Designing a minibinder for a potassium/proton antiporter regulatory subunit

The target is the regulatory subunit of a CPA2 family potassium/proton antiporter from Micrococcales, or possibly one domain of it. The site combines a helical stretch with neighboring strands and loops, and the binder is a mostly helical protein of 90 residues.

Target sequence: MQITQTLLPGVGMRYDMTTARGVPLSVVVHREGQADLCVLDRDDPDDVRLQLALNEDEVDALAELLGAARIAEGLLDVTRAIPGLETARLAIEPGSPFAGHPLGSTRARTLTGCSIVAIVRGDDVVAAPGPDERLEAGDVLVVVGSATGIDQLRVRLQPA

Starting binder: MEDEKITIAEFILELLEYEKKNKEIFYKALKAFAREIANFLKDNNPKYSPEKSKNAIKKFDESFDYGYENGYSAFQLLEIFIDLFKDFLQ

A model of the two together, with the target as the first chain:
């Protein structure tokens, strides 16, 4: 698939492509950030079948929608290609033996083979937490490991 | 509450909401995921030697660091992630 670019002096950039089904698509991205998306007739490229004028916010929203779907598919392909790898969210409940204690005290890697790659704390995330990061009740650990390892870690984290 | 199994893809997509607030959080989480996936393969699959995994992690770190330092979007960093793993998994 090829995308053709055409500079429109004083306006912006025009991008042209043809879909796998043979539908011609033209996108004009203006300097101010708005865009015109045109679907052309397969049999008459001078005939516009659909034209959408998108403001800057709508362009951003559409790009995010299309990008998120494509990225999700690629990420799913990667994770499905790794047999035995599981990811889970494991909550630190009130009464957990680890609430108020350092992440390293879980000994997750040593005892279960799991890695804790993030802590979700309310609206915040602690990415790549170190062993000295203190756990709090209400934290959600994002864990990577085998199904067995994750089950073992889940049991360790539960209140007595 | 009961824990919930999620995919790496599901969590990374959730991280995009946090990226709006702090781009550094997204970048660090993505690096951590990449590193730990490579370590998982080394520990659980004989096809992936310790040396192969160590080399992959170095390449991952260099690629993510370059992208982040040069202002790559979350979308571009995710493309790097996907491409690096497609290569590593071959």
């Amino acid at each position: 698939m090829q995308i053709t670019q055409t500079l429109l002096p004083g306006v912006g950039m025009r991008y042209d492509m043809t879909t796998a089904r043979g539908v011609p698509l033209s996108v004009v991205v203006h300097r101010e950030g708005q865009a015109d998306l045109c679907v052309l007739d397969r049999d008459d490229p001078d005939d516009v079948r659909l034209q959408l004028a998108l403001n800057e916010d709508e362009v951003d929203a559409l790009a995010e929608l299309l990008g998120a779907a494509r990225i999700a598919e690629g990420l799913l392909d990667v994770t499905r290609a790794i047999p035995g790898l599981e990811t889970a969210r494991l909550a630190i409940e009130p009464g957990s033996p680890f609430a108020g204690h350092p992440l390293g005290s879980t000994r997750a890697r040593t005892l279960t083979g799991c890695s804790i790659v993030a802590i979700v704390r309310g609206d915040d995330v602690v990415a790549a937490p170190g062993p000295d990061e203190r756990l709090e009740a209400g934290d959600v650990l994002v864990v990577v490991g085998s199904a067995t390892g994750i089950d073992q870690l889940r049991v360790r984290l539960q209140p007595a | 509450m009961e824990d919930e199994k999620i995919t790496i893809a599901e969590f990374i997509l959730e991280l995009l909401e946090y990226e709006k607030k702090n781009k550094e959080i997204f970048y660090k989480a993505l690096k951590a995921f990449a590193r730990e996936i490579a370590n998982f393969l080394k520990d659980n699959n004989p096809k992936y030697s310790p040396e192969k995994s160590k080399n992959a992690i170095k390449k991952f770190d260099e690629s993510f660091d370059y992208g982040y330092e040069n202002g790559y979007s979350a979308f571009q960093l995710l493309e790097i992630f996907i491409d690096l793993f497609k290569d590593f998994l071959q």

At the start, the binder's first and fourth helices lie against the target's helical stretch around I71 and L75. Its second helix reaches the target's V117 and V144, and a short strand pairs with the target's T87 and R89. All structures here are computed, and each effect on binding reflects how a prediction model scores the interface, with nothing measured. Every round mutates the best design so far and is compared with it.

Round 1 makes A9Q and L13Y, which together are predicted to be neutral. The binder's Q9 touches the target's L75 and L76 as alanine did, while Y13 only grazes A68 and A72. These first-helix positions seem to tolerate larger, more polar side chains, but neither mutation is kept.

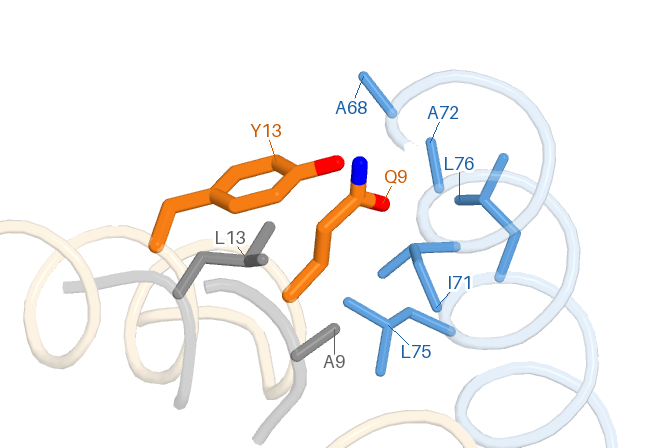
A9Q and L13Y near the target's A72, L75 and L76, with old side chains in gray, new ones in orange and target residues in blue. Dashes in these pictures mark polar contacts in a single prediction; the text counts only contacts that most of the models share.

Round 2 tries A9L, and predicted binding is about the same. Leucine trades the target's L75 and L76 for A72, which the binder's L13 stops touching. The extra bulk appears only to reshuffle contacts, so alanine stays.

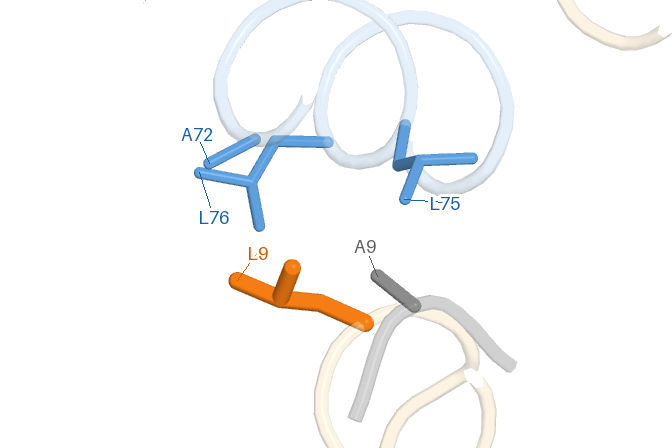
A9L with the target's A72, L75 and L76.

In round 3, F11K and I12H give a poorer predicted binder. The old F11 rested on the target's A118, V120 and V142, and I12 on L75. Neither replacement holds a steady contact, the binder shifts, and its E4 loses backbone pairing with the target's R89. Polar groups probably suit this greasy surface badly, though the two effects cannot be separated.

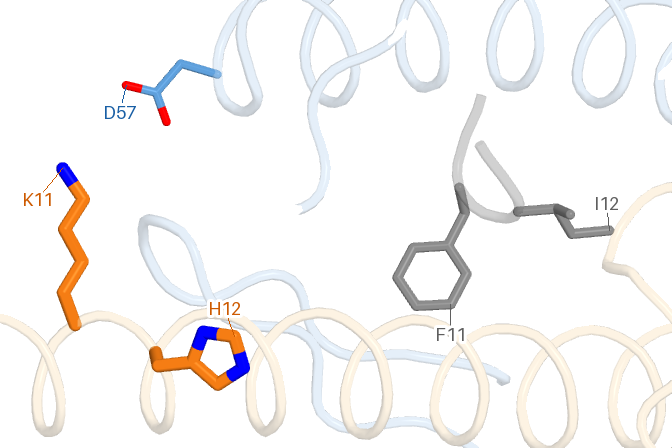
F11K and I12H, with the old binder laid onto the new pose and the target's D57 drawn.

Round 4 makes Y18W, which is predicted to boost binding. In the first helix, tyrosine lay against the target's D123 and V125, whereas tryptophan covers A118, V120 and V125. The broader ring likely fits this nonpolar strand surface better. This becomes the best design so far.

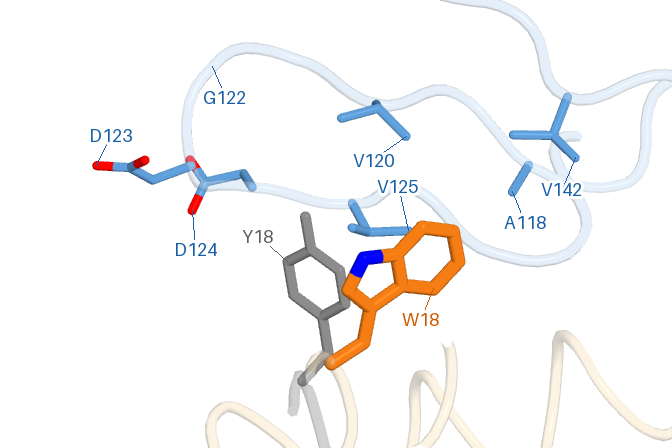
Y18W with the target's A118, V120, D123 and V125.

Round 5 combines K5R, I25V and Q76K, and the result is superior by the score. In the binder's strand, K5 formed a salt bridge with the target's E86. Arginine keeps it, adds one with D151, hydrogen-bonds to the backbone of A147 and lies against A147 and I150, despite the like charge of R154 nearby. The binder's V25 still touches the target's V125, and position 76 has no steady contact before or after. Arginine is the plausible source of the gain, but it is not tested alone. All three mutations carry forward.

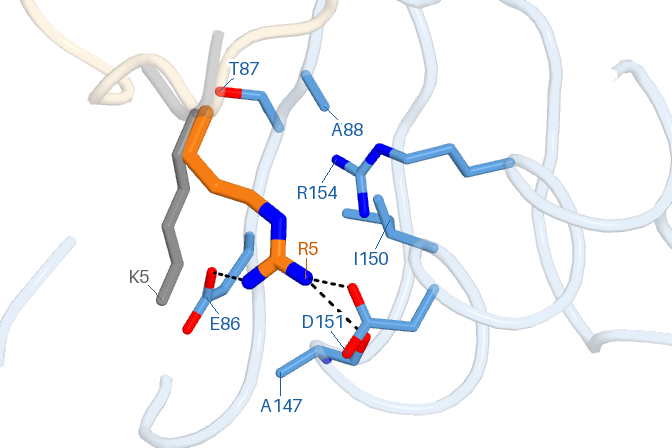
K5R with the target's E86, A147, I150, D151 and R154.

Round 6 tests F40W, predicted to be neutral. On the second helix, both rings touch the target's I82, G84 and L85, but tryptophan gives up G145 and S146 for P83. It looks like an even trade, and phenylalanine stays.

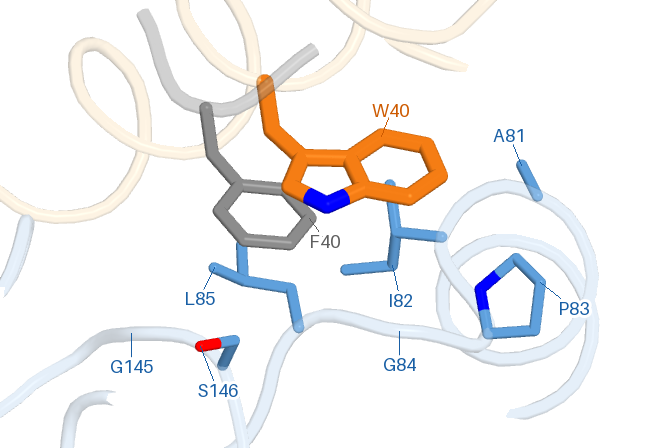
F40W among the target's I82, P83, G84, L85, G145 and S146.

Round 7 brings N39M, with no real change in the score. Asparagine and methionine both merely brush the target's R109, suggesting that this position is peripheral. The mutation is dropped.

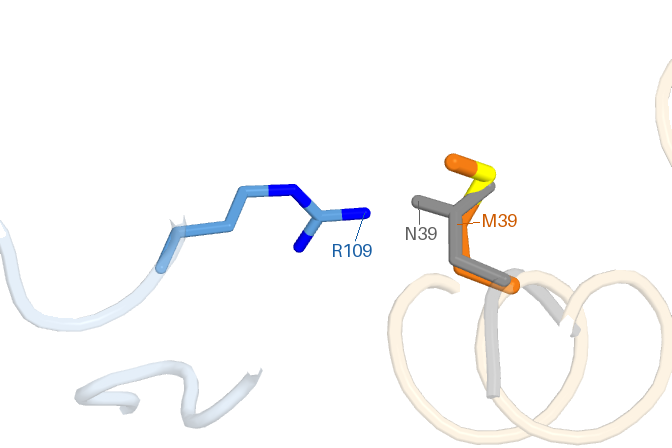
N39M beside the target's R109.

Round 8 makes E36D, L78E and F85V, and the design is predicted to bind far worse. The shorter D36 keeps a hydrogen bond to the target's S115 but loses the salt bridge with R109. On the fourth helix, E78 puts a charge against the target's I71, and V85 replaces a large ring at the target's V78, also touching its I82. Burying a carboxylate is usually costly, but any of the three could contribute.

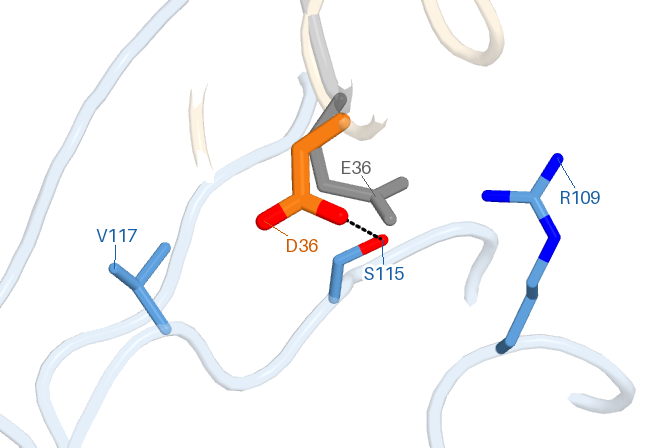
E36D with the target's R109, S115 and V117.

In round 9, F11Q is predicted to bind about as well. Glutamine loses the ring's contact with the target's V117, retains V142 and hydrogen-bonds to R89, while the binder's E4 loses its salt bridge with R89. Phenylalanine stays, yet position 11 apparently need not be hydrophobic. The loss in round 3 may therefore reflect lysine's charge or the change at position 12.

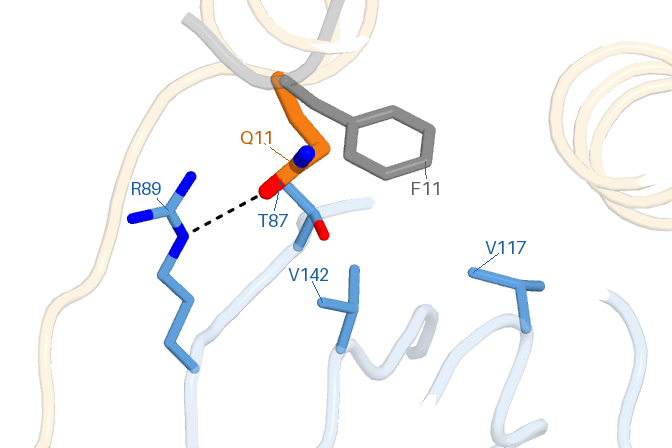
F11Q with the target's R89, V117 and V142.

Round 10 tries R5Y, which comes out level by the score. Tyrosine gives up the salt bridges but still touches the target's E86 and I150, and it hydrogen-bonds to D151 and the A147 backbone. Reach and hydrogen bonding may matter more here than charge. Arginine is retained.

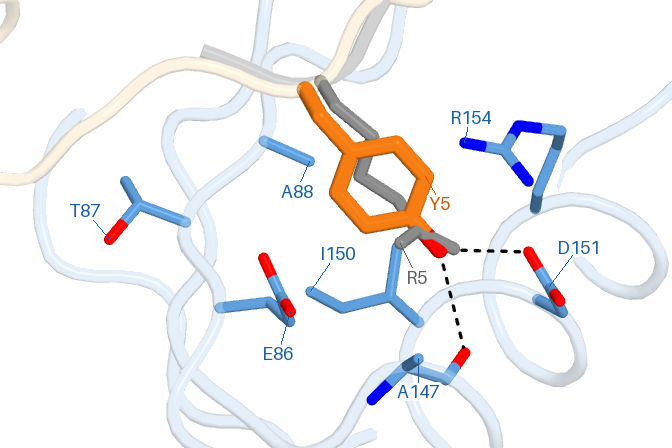
R5Y with the target's E86, A147, I150 and D151.

Round 11 groups F11L, F33Y and F40M, which are predicted to diminish binding. The binder's L11 only skims the target's T87 and V142. Y33 stays on the target's V144 and turns its contact with T87 into a hydrogen bond. M40 keeps the target's L85 and G145 and gains V144, but leaves I82, G84 and S146. Thinner coverage of that loop could be the cost, though no single mutation can be blamed.

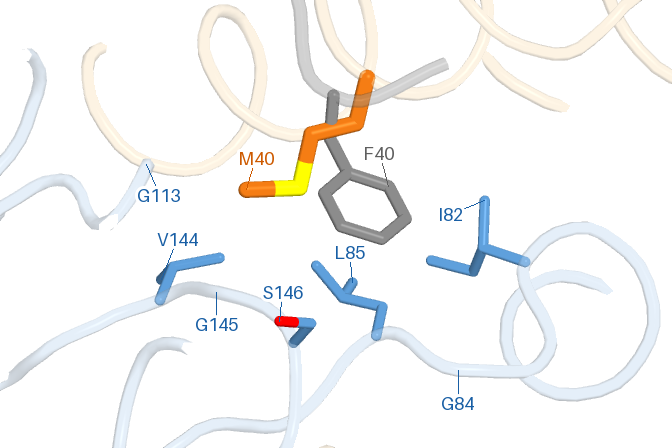
F40M with the target's I82, G84, L85, V144, G145 and S146.

Round 12 pairs E14W with F75Y, and the design is inferior by the score. The binder's W14 abandons a salt bridge with the target's R89 and settles on V120 and V125, while W18 moves off A118 and V120 toward D123 and D124. The binder's Y75 keeps the target's I71 and adds E64 and G67. The tryptophans may be competing for one patch, although the tyrosine could also play a part.

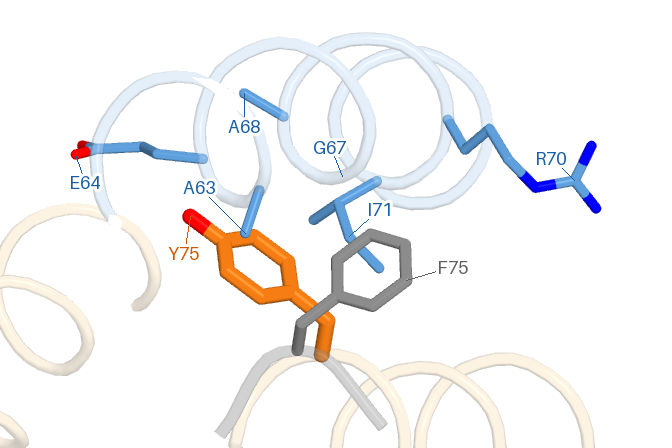
F75Y with the target's E64, G67 and I71.

Round 13 makes K86N, predicted to be deleterious. On the fourth helix, lysine formed a salt bridge with the target's D77, and asparagine makes no steady contact. That bridge also vanished in round 6 without a penalty, so it is an incomplete explanation.

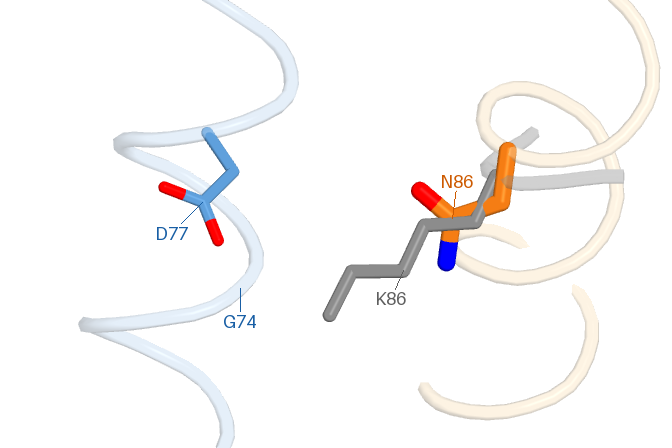
K86N near the target's G74 and D77.

In round 14, E4D, I8V and E36D are together predicted to be neutral. The binder's D4 keeps its backbone pairing with the target's R89 but moves its salt bridge to R154, and V8 touches T79 as isoleucine did. D36 loses its bonds to the target's R109 and S115. Unless its partners compensate, E36D is tolerated, which points toward L78E or F85V as the main problem in round 8. None of these is kept.

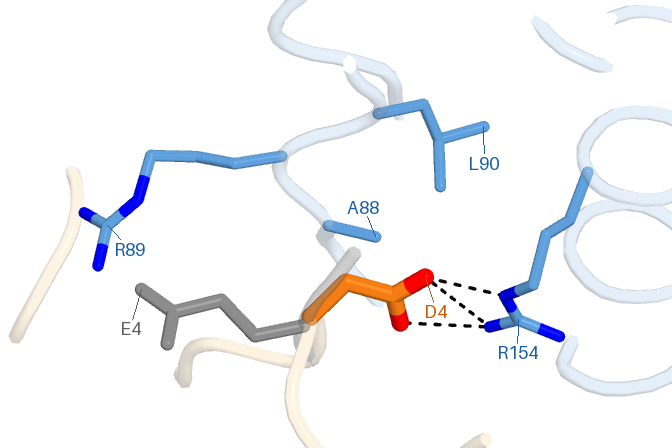
E4D with the target's R89, L90 and R154.

Round 15 makes T7S and I8P, yielding a better predicted binder. Threonine hardly reached the target's T87, while S7 makes a backbone hydrogen bond with it. At the start of the first helix, I8 touched only the target's T79, and proline adds L85 and T87. The binder's A9 also regains the target's L75 and L76. Proline often suits a helix's first turn and may steady this junction, though the pair shares the credit. Both carry forward.

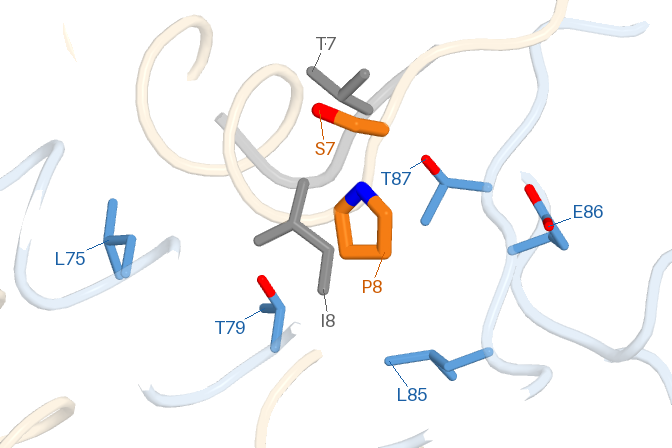
T7S and I8P with the target's T79, L85 and T87.

Round 16 tests I82T, which is predicted to bind worse. The binder's isoleucine sat against the target's I71, G74 and L75, whereas threonine scarcely reaches L75. A smaller, polar side chain probably leaves this nonpolar helix face underfilled, so isoleucine stays.

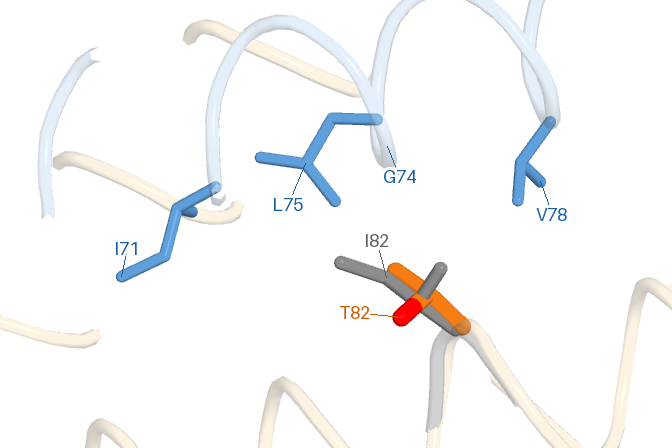
The binder's I82T with the target's I71, G74, L75 and V78.

The best design overall comes from round 15 and carries K5R, T7S, I8P, Y18W, I25V and Q76K. It is far superior to the start by the score, and its interface is predicted with confidence.

Final binder: MEDERISPAEFILELLEWEKKNKEVFYKALKAFAREIANFLKDNNPKYSPEKSKNAIKKFDESFDYGYENGYSAFKLLEIFIDLFKDFLQ

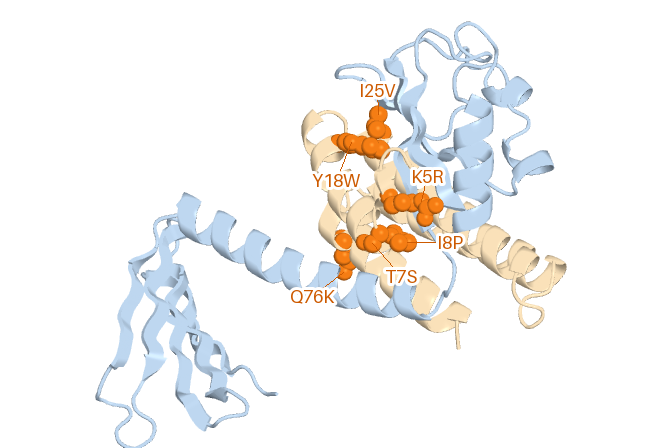
The whole final complex, with the target in pale blue, the binder in pale orange and side chains that differ from the start as orange spheres.

The predictions favor a binder that covers this target's nonpolar surfaces. Against the target's helical stretch, that means hydrophobic side chains at binder positions 12, 75, 78, 81, 82 and 85, with I82 the most directly supported. They also favor tryptophan at 18 over the target's A118, V120 and V125, and are compatible with phenylalanine or tryptophan at 40 against the loop around G84.

Along the target's T87 and R89, the favored design pairs backbones through binder positions 4 and 6, followed by serine and proline at 7 and 8. Position 5 suits a long hydrogen-bonding side chain, arginine or tyrosine, that reaches the target's A147 and D151. Glutamate at 14 and lysine at 86 are worth keeping, while positions 9, 13 and 39 look permissive. The predictions argue against smaller or polar residues facing the target's I71 and L75 and, more tentatively, against a second tryptophan crowding the binder's W18.